The target, a bacterial PIN domain-containing protein: MGTVVSTEAVLTEATHLLAGVAGGRASCVEFFLAGGAVLVPSSTASLRRARALLEKYADLPMDFADATLVALAEELDTTQVFTTDRTDFSVYRLADRRPFQILPEEL

The starting design, a 76-residue minibinder: MSEKSKKYIKRLEEIIKEQEEKGKPDYDDPNFVLALSLLRALNGDFEYTDEVIDKLIEVIEKYFIFIPEKNLEKLN

Co-folded model of the target and the binder:
């Protein structure tokens, strides 16, 4: 069965987005724990790649969470990403070559 | 909940129903797997307020990667 994954940097940003809602931070963590997405921890290698991506895309508004997602997608060899940031992810490349398939196409 | 969130949840439920009505649901279909993951998390033992649910739905579409089954060994 396929799997939906993300990074701890994404969880951090998600908790910030929910900080203005009563109980939102804790609920956000629970959502990931309950299987909303499987969290893949960073490594020294993934952080080195994220830094390189931030340098490569310095003229775009790539943030650290975006960089960790692109690095993770490269590690796992998948172009399939769920994002509403279609503009920026249409420019990013997997392994500096392959375009991302931006999902959901029709949700 | 907002109308946008209600429509989104209803669409996730429809995706699951359409796949289950098939003789062979496609467990590598990204939308199906996303719908299963999201609805399982939202329908667990934890009670989310409507306001939290609205915000979670805004987050969900921004921040995930889909991994086909053939690539799962890289998680291990």
């Amino acid at each position: 069965m396929g799997t939906v994954v993300s990074t701890e940097a994404v969880l951090t940003e998600a908790t910030h987005l929910l900080a203005g809602v009563a109980g939102g931070r804790a609920s956000c963590v629970e959502f990931f724990l309950a299987g909303g997405a499987v969290l893949v921890p960073s490594s020294t290698a993934s952080l080195r790649r994220a830094r390189a991506l931030l340098e490569k895309y310095a003229d775009l508004p790539m943030d650290f969470a975006d960089a960790t997602l692109v690095a993770l997608a490269e590690e796992l060899d998948t172009t399939q990403v769920f994002t509403t940031d279609r503009t920026d992810f249409s420019v990013y490349r997997l392994a500096d070559r392959r375009p991302f398939q931006i999902l959901p196409e029709e949700l | 909940m907002s109308e946008k969130s209600k429509k989104y949840i209803k669409r996730l439920e429809e995706i699951i129903k359409e796949q289950e009505e098939k003789g062979k649901p496609d467990y590598d279909d990204p939308n199906f797997v996303l719908a299963l993951s999201l609805l399982r998390a939202l329908n667990g033992d934890f009670e989310y307020t409507d306001e939290v649910i609205d915000k979670l739905i805004e987050v969900i579409e921004k921040y995930f990667i889909f991994i086909p089954e053939k690539n799962l060994e890289k998680l291990n």

The site is largely hydrophobic. The binder's second and third helices cover the target's Phe31 and its neighbours, while a binder strand makes backbone hydrogen bonds with the target's Thr3, Val5, Gln80 and Phe82. All structures and binding outcomes here are computed estimates, and none has been measured. Each round changes the binder and is compared with the working design, the best so far.

Q: Alanine 41 to glutamine and leucine 42 to isoleucine alter the second helix. Both old residues touch target Phe31, and the alanine also meets Ala34. What happens?

A: Predicted binding is about the same, so the starting design stays. Binder Gln41 adds a hydrogen bond to target Ala34's backbone, but Ile42 has no steady contact. Gain and loss may cancel.

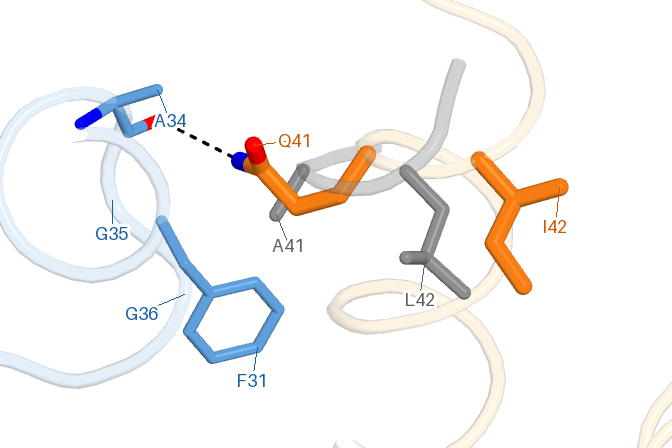
Alanine 41 to glutamine and leucine 42 to isoleucine near target Phe31 and Ala34, with old side chains gray, new ones orange and target residues blue. In every panel, a dashed line is a polar contact in that particular model; the text follows the consensus of the predictions, so the two can differ.

Q: What about proline 30 to methionine, leucine 34 to isoleucine and tyrosine 63 to phenylalanine? All three originals contact target Phe82; they also touch Leu103, Val4 and Val10, respectively.

A: The design ranks far worse and is dropped. No reliable bound arrangement emerges, so contacts cannot show which change is responsible.

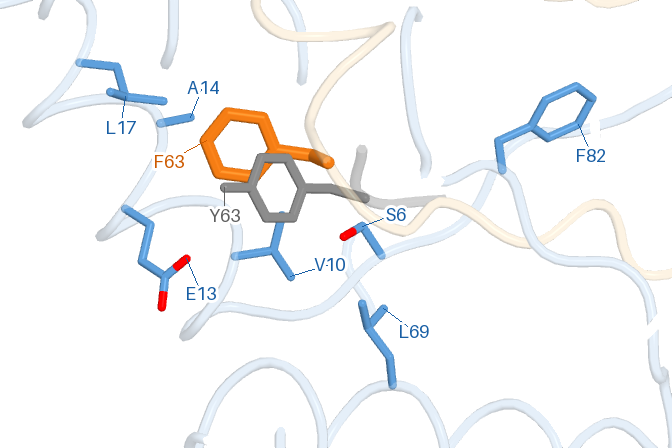
Tyrosine 63 to phenylalanine near target Ser6, Val10 and Phe82.

Q: In the third helix, valine 52 touches target Ser27 and glutamate 61 bonds to Thr84 through its backbone. How do valine 52 to tyrosine and glutamate 61 to methionine fare?

A: They are predicted to weaken binding and are discarded. Binder Tyr52 reaches target Leu18, Val21 and Gly24, and Met61 meets Thr84 and Pro104. However, binder Tyr48 loses its packing against target Phe31, and binder Leu56 leaves target Leu18. The larger ring may crowd its neighbours.

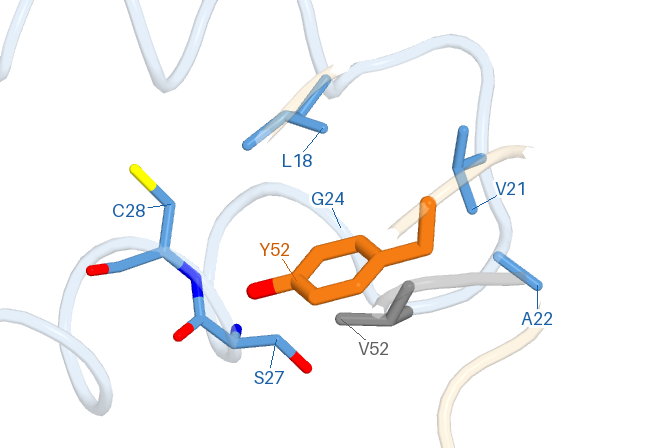
Valine 52 to tyrosine near target Leu18, Val21 and Ser27.

Q: On the strand, isoleucine 67 lies against target Val5 and Leu76 and bonds to Thr3's backbone. What does isoleucine 67 to leucine do?

A: It is predicted to strengthen binding and enters the working design. Binder Leu67 keeps the same partners, and binder Lys62 now touches target Thr83. Leucine's different branching may fit better, though the contacts offer no clear explanation.

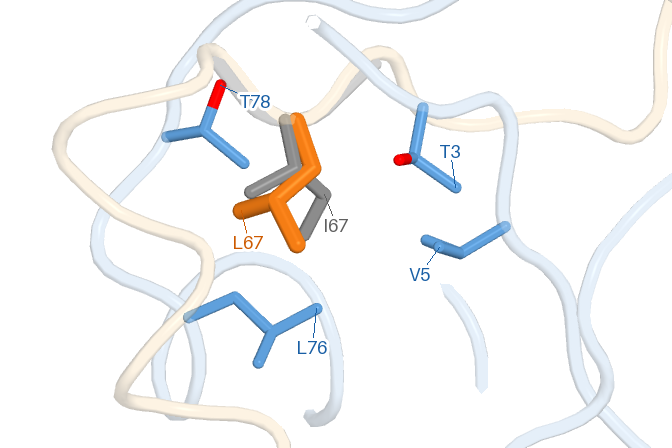
Isoleucine 67 to leucine near target Thr3, Val5 and Leu76.

Q: Next come tyrosine 27 to phenylalanine, in a loop contacting target Met1 and Gly2, and leucine 67 to tyrosine, beside target Val5 and Leu76. What is the effect?

A: The predicted effect is negative, and neither is kept. Binder Phe27 retains its contacts, Tyr67 loses target Val5, and binder Asp28 loses its hydrogen bond to target Gly2. A bulky ring at 67 may fit poorly, but the missing hydroxyl at 27 could also matter.

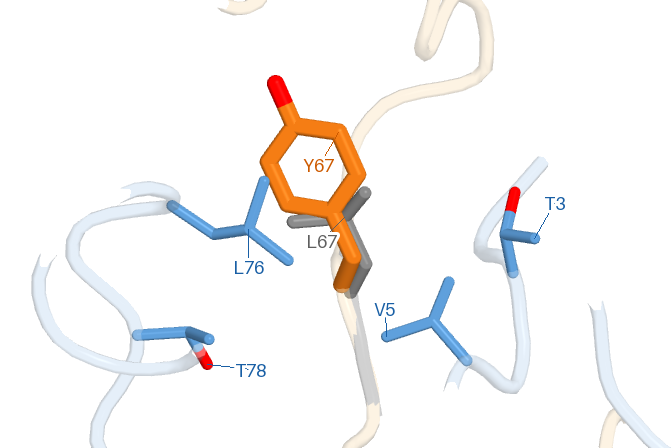
Leucine 67 to tyrosine near target Val5 and Leu76.

Q: Lysine 62, in the loop before the strand, touches target Thr83. Does lysine 62 to arginine matter?

A: The ranking hardly moves, so lysine stays. Binder Arg62 only grazes target Leu17, Phe82, Thr83 and Thr84, apparently finding no firm partner for its charge.

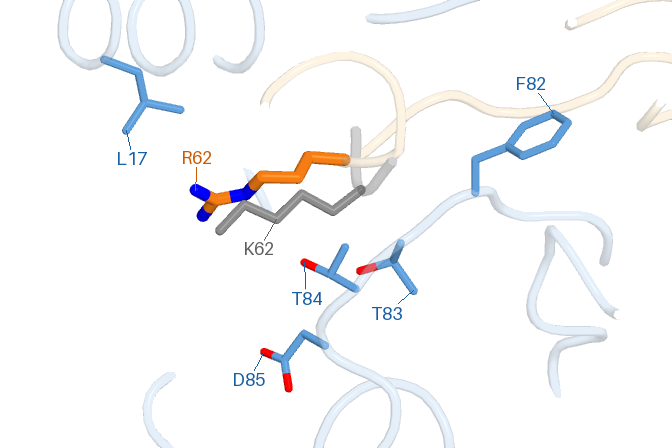
Lysine 62 to arginine near target Leu17, Thr83 and Thr84.

Q: And lysine 62 to glutamine, which removes the charge beside target Thr83?

A: Predicted binding is again level, and the working design stands. Binder Gln62 makes only faint contacts, suggesting that neither the charge nor the lysine's packing contributes much.

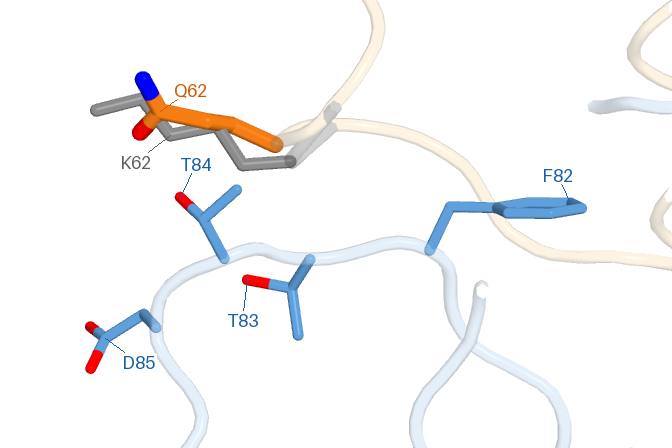
Lysine 62 to glutamine near target Phe82, Thr83 and Thr84.

Q: Valine 52 touches target Leu18 and Ser27; leucine 56 touches Leu18, Cys28 and Phe31; glutamate 69 bonds to Met1's backbone. What follows from valine 52 to aspartate, leucine 56 to methionine and glutamate 69 to serine?

A: The set is expected to hurt and is left behind. Binder Asp52 reaches only target Val21, Met56 scarcely meets Leu18, and Ser69 loses the hydrogen bond. Thinner hydrophobic cover and a charge beside nonpolar surface are plausible causes.

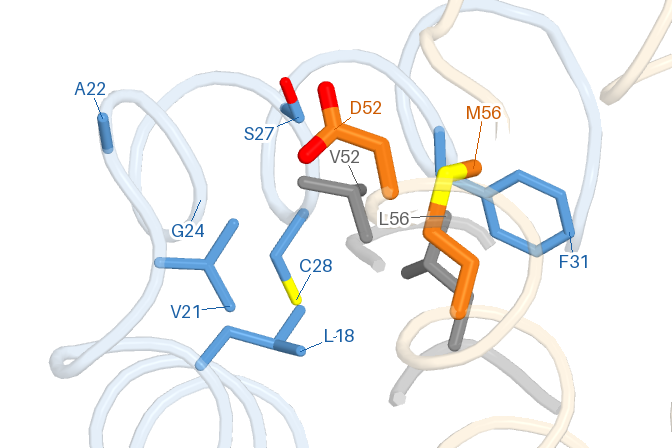
Valine 52 to aspartate and leucine 56 to methionine near target Leu18, Val21 and Phe31.

Q: Leucine 34 and phenylalanine 64 both rest on target Val4 and Phe82, and the ring also reaches Ser6, Phe32 and Ala37. How do leucine 34 to threonine and phenylalanine 64 to leucine rank?

A: They rank worse and are not adopted. Binder Thr34 keeps its partners, but Leu64 loses target Ser6, Phe32 and Ala37. The smaller side chains probably underfill this hydrophobic patch.

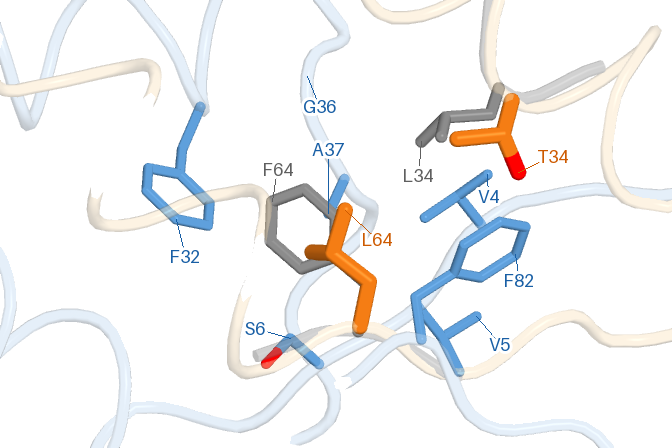
Phenylalanine 64 to leucine and leucine 34 to threonine near target Val4, Phe32 and Phe82.

Q: Consider leucine 34 to tyrosine, tyrosine 63 to arginine and isoleucine 65 to proline. The leucine touches target Val4 and Phe82, the tyrosine Ser6, Val10 and Phe82, and the isoleucine Val5, Leu69, Leu72 and Ala73. What results?

A: The design ranks far worse and is rejected. Binder Arg63 forms salt bridges with target Glu13 and Asp63, but the strand's backbone bonds from 63 and 65 to target Phe82 and Val5 disappear. Binder Tyr34 also loses target Val4. Proline lacks a backbone NH and may disrupt the pairing.

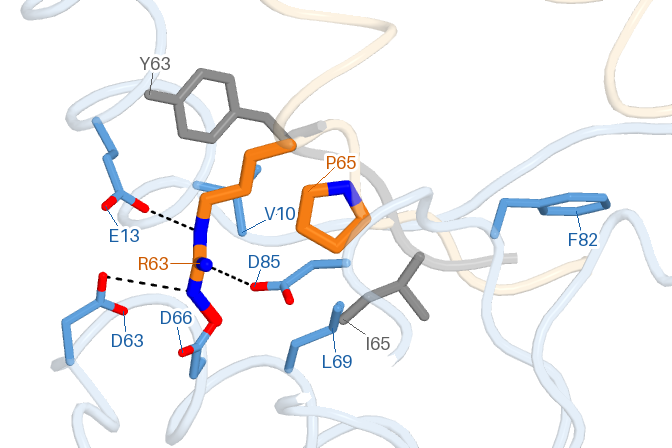
Isoleucine 65 to proline and tyrosine 63 to arginine near target Val10, Glu13 and Asp63, with the old binder laid onto the new pose.

Q: What of phenylalanine 46 to leucine, valine 52 to isoleucine and lysine 74 to valine? The originals touch target Ser27 and Glu30, Leu18 and Ser27, and Leu76 and Asp77, respectively.

A: These are predicted to weaken binding, so none carries forward. Binder Leu46 keeps its partners, Ile52 trades target Leu18 for Val21 and Gly24, and Val74 loses Asp77. Binder Leu56 also leaves target Cys28, hinting that even modest extra bulk at 52 disturbs the helix's fit.

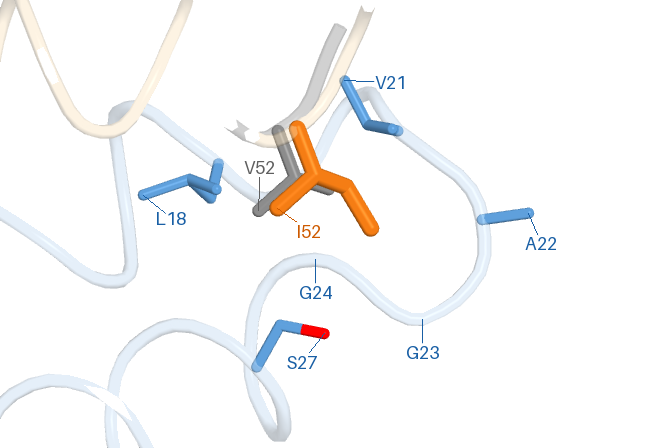
Valine 52 to isoleucine near target Leu18, Val21 and Ser27.

Q: Leucine 38 touches target Phe31, and isoleucine 65 sits among Val5, Leu69, Leu72 and Ala73. How do leucine 38 to methionine and isoleucine 65 to valine compare?

A: The predicted effect is neutral, and the working design stays. Binder Met38 adds target Gly36. Val65 loses packing with target Val5 and Leu72 but keeps the backbone bond to Val5, which may be why this strand-friendly residue is tolerated.

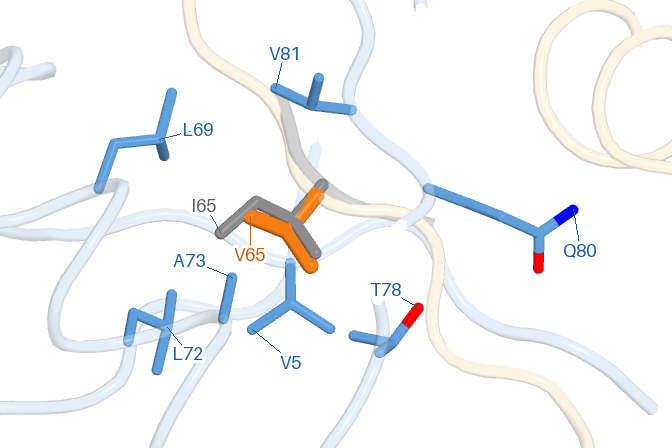
Isoleucine 65 to valine near target Val5, Leu69 and Ala73.

Q: Leucine 34 to glutamate alters a contact with target Val4 and Phe82, and leucine 75 to alanine one with Leu76. What is expected?

A: The pair is expected to hurt and is set aside. Binder Glu34 loses target Val4, and Ala75 hardly reaches Leu76. Both changes remove hydrophobic surface, and a carboxylate probably suits Phe82's surroundings poorly.

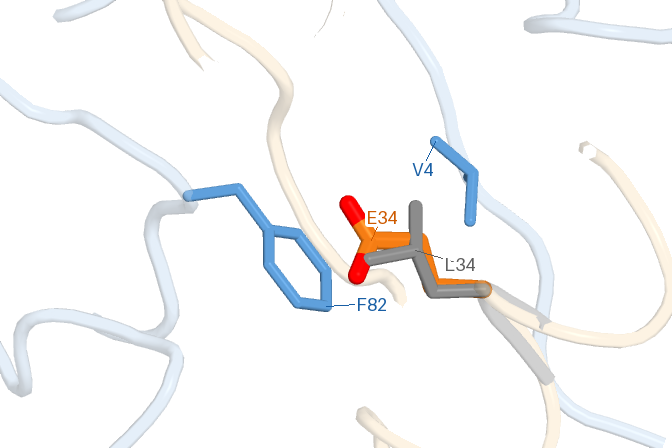
Leucine 34 to glutamate near target Val4 and Phe82.

Q: Asparagine 31 touches target Leu107, isoleucine 60 touches Phe31, and glutamate 61 bonds to Thr84's backbone. What comes of asparagine 31 to leucine, isoleucine 60 to threonine and glutamate 61 to glutamine?

A: The predicted effect is positive, and all three join the working design. Binder Leu31 adds target Pro104, Thr60 keeps target Phe31, and Gln61 adds a backbone bond to Thr83. Nonpolar cover near the target's C-terminus could help, as could losing a charge, but the contributions cannot be separated.

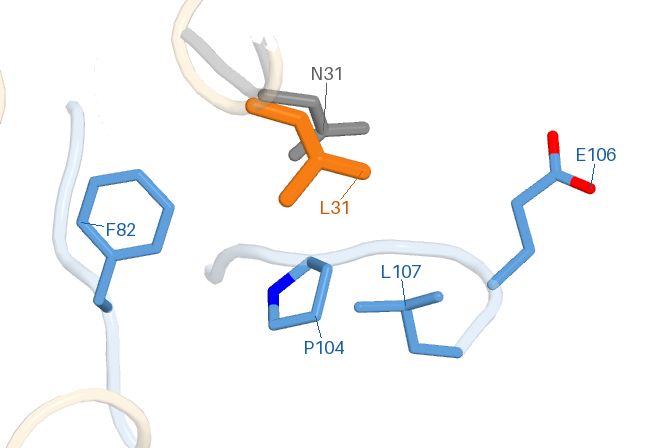
Asparagine 31 to leucine near target Pro104 and Leu107.

Q: Leucine 67 now lies against target Thr3, Val5 and Leu76. What does leucine 67 to glutamate do?

A: It ranks about the same, so leucine remains. Binder Glu67 keeps the backbone bond to target Thr3 and packing with Leu76, but loses Val5. Losing that contact is therefore unlikely to explain the earlier tyrosine result by itself. The flexible glutamate may leave its charge exposed to water.

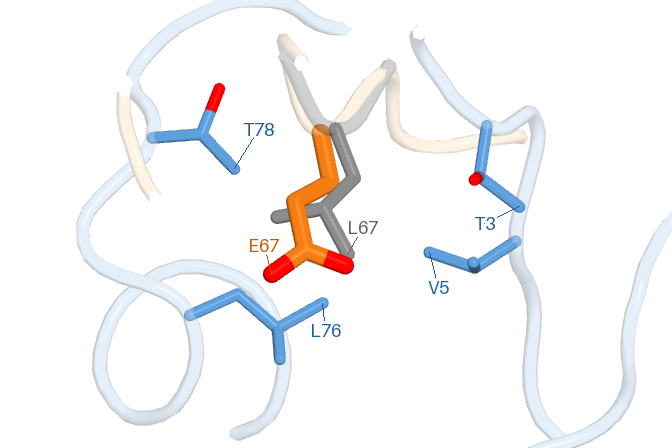
Leucine 67 to glutamate near target Thr3, Val5 and Leu76.

Q: Serine 37 grazes target Val4, Gly35 and Gly36; phenylalanine 64 sits among Val4, Phe32 and Phe82; isoleucine 65 lies by Val5 and Leu69. What about serine 37 to threonine, phenylalanine 64 to tryptophan and isoleucine 65 to arginine?

A: This is predicted to weaken binding greatly and is dropped. The binder shifts, with Thr37 against target Val4 and Gly35, Trp64 against Phe31 and Phe32, and Arg65 forming salt bridges to Glu13, Asp63 and Asp66. The backbone bonds from 64 and 65 to target Phe82 and Val5 vanish. Bulk and charge probably push the strand out of place.

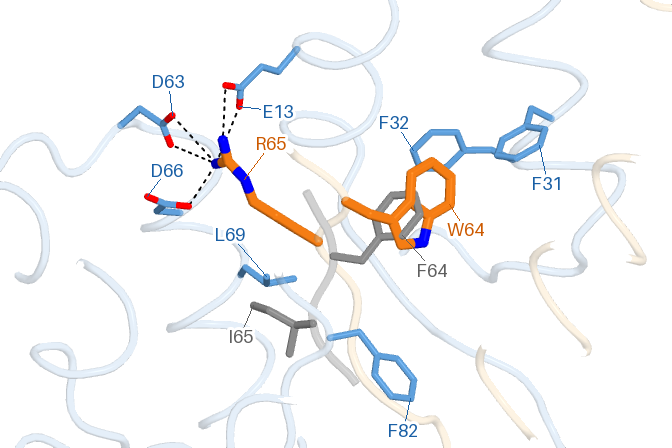
Isoleucine 65 to arginine and phenylalanine 64 to tryptophan near target Glu13, Phe32 and Asp66, with the old binder laid onto the new pose.

Q: Lysine 24, in a loop, has no lasting target contact, while leucine 38 touches target Phe31. How do lysine 24 to asparagine and leucine 38 to valine fare?

A: They are expected to help, and both are kept. Binder Asn24 remains free of steady contacts, and Val38 still meets target Phe31. Elsewhere, binder Tyr63 gains target Thr83 and Asp85, and binder Phe66 regains target Phe82. The interface may settle differently, but neither change can be credited alone.

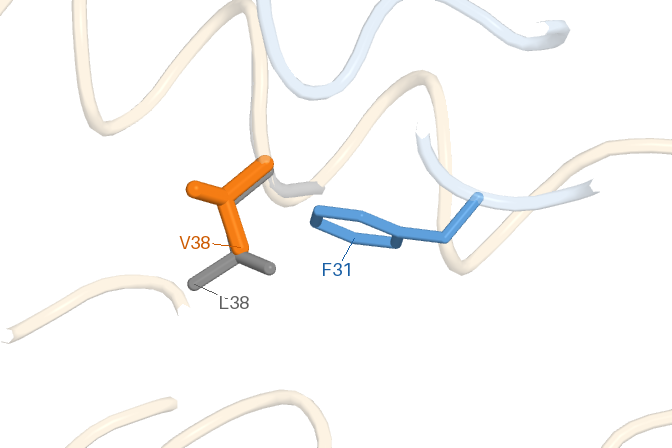
Leucine 38 to valine beside target Phe31.

That working design is the best overall, ranking far better than the start with a confidently predicted interface. It carries Asn24, Leu31, Val38, Thr60, Gln61 and Leu67: MSEKSKKYIKRLEEIIKEQEEKGNPDYDDPLFVLALSVLRALNGDFEYTDEVIDKLIEVTQKYFIFLPEKNLEKLN

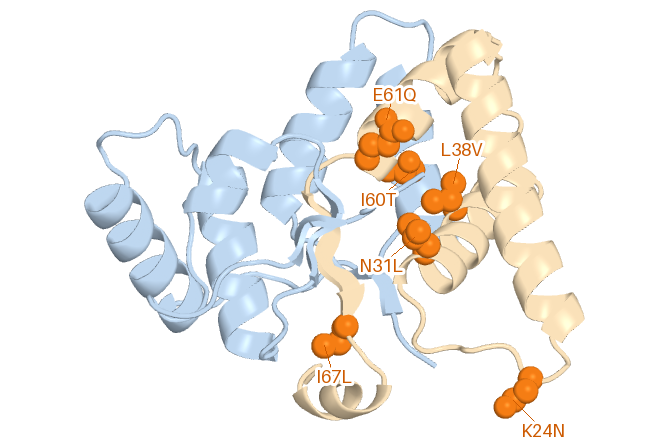
The final complex, with the target pale blue, the binder pale orange and side chains that differ from the start as orange spheres.

The predictions favor a binder whose strand, positions 63 to 67, keeps its backbone bonds to target Thr3, Val5, Gln80 and Phe82. The favored pattern has aromatic Tyr63, Phe64 and Phe66, a branched hydrophobic residue at 65 facing target Leu69 and Ala73, and leucine at 67. Only the gain of leucine over isoleucine at 67 is isolated, and glutamate later ranks similarly there. Binder position 62 tolerates lysine, arginine or glutamine.

On the helices, the predictions favor binder Leu34 against target Val4 and Phe82, compact Val52 beside Leu56 over target Leu18, and nonpolar cover for target Phe31 from binder positions 38, 41, 42 and 56. Every replacement at 34, 52, 63 or 64 comes in a round that ranks worse, though always alongside other changes. The predictions argue against proline or arginine at 65, a smaller or larger residue at 64, and charges on the hydrophobic patches. New salt bridges do not appear to compensate for lost strand pairing.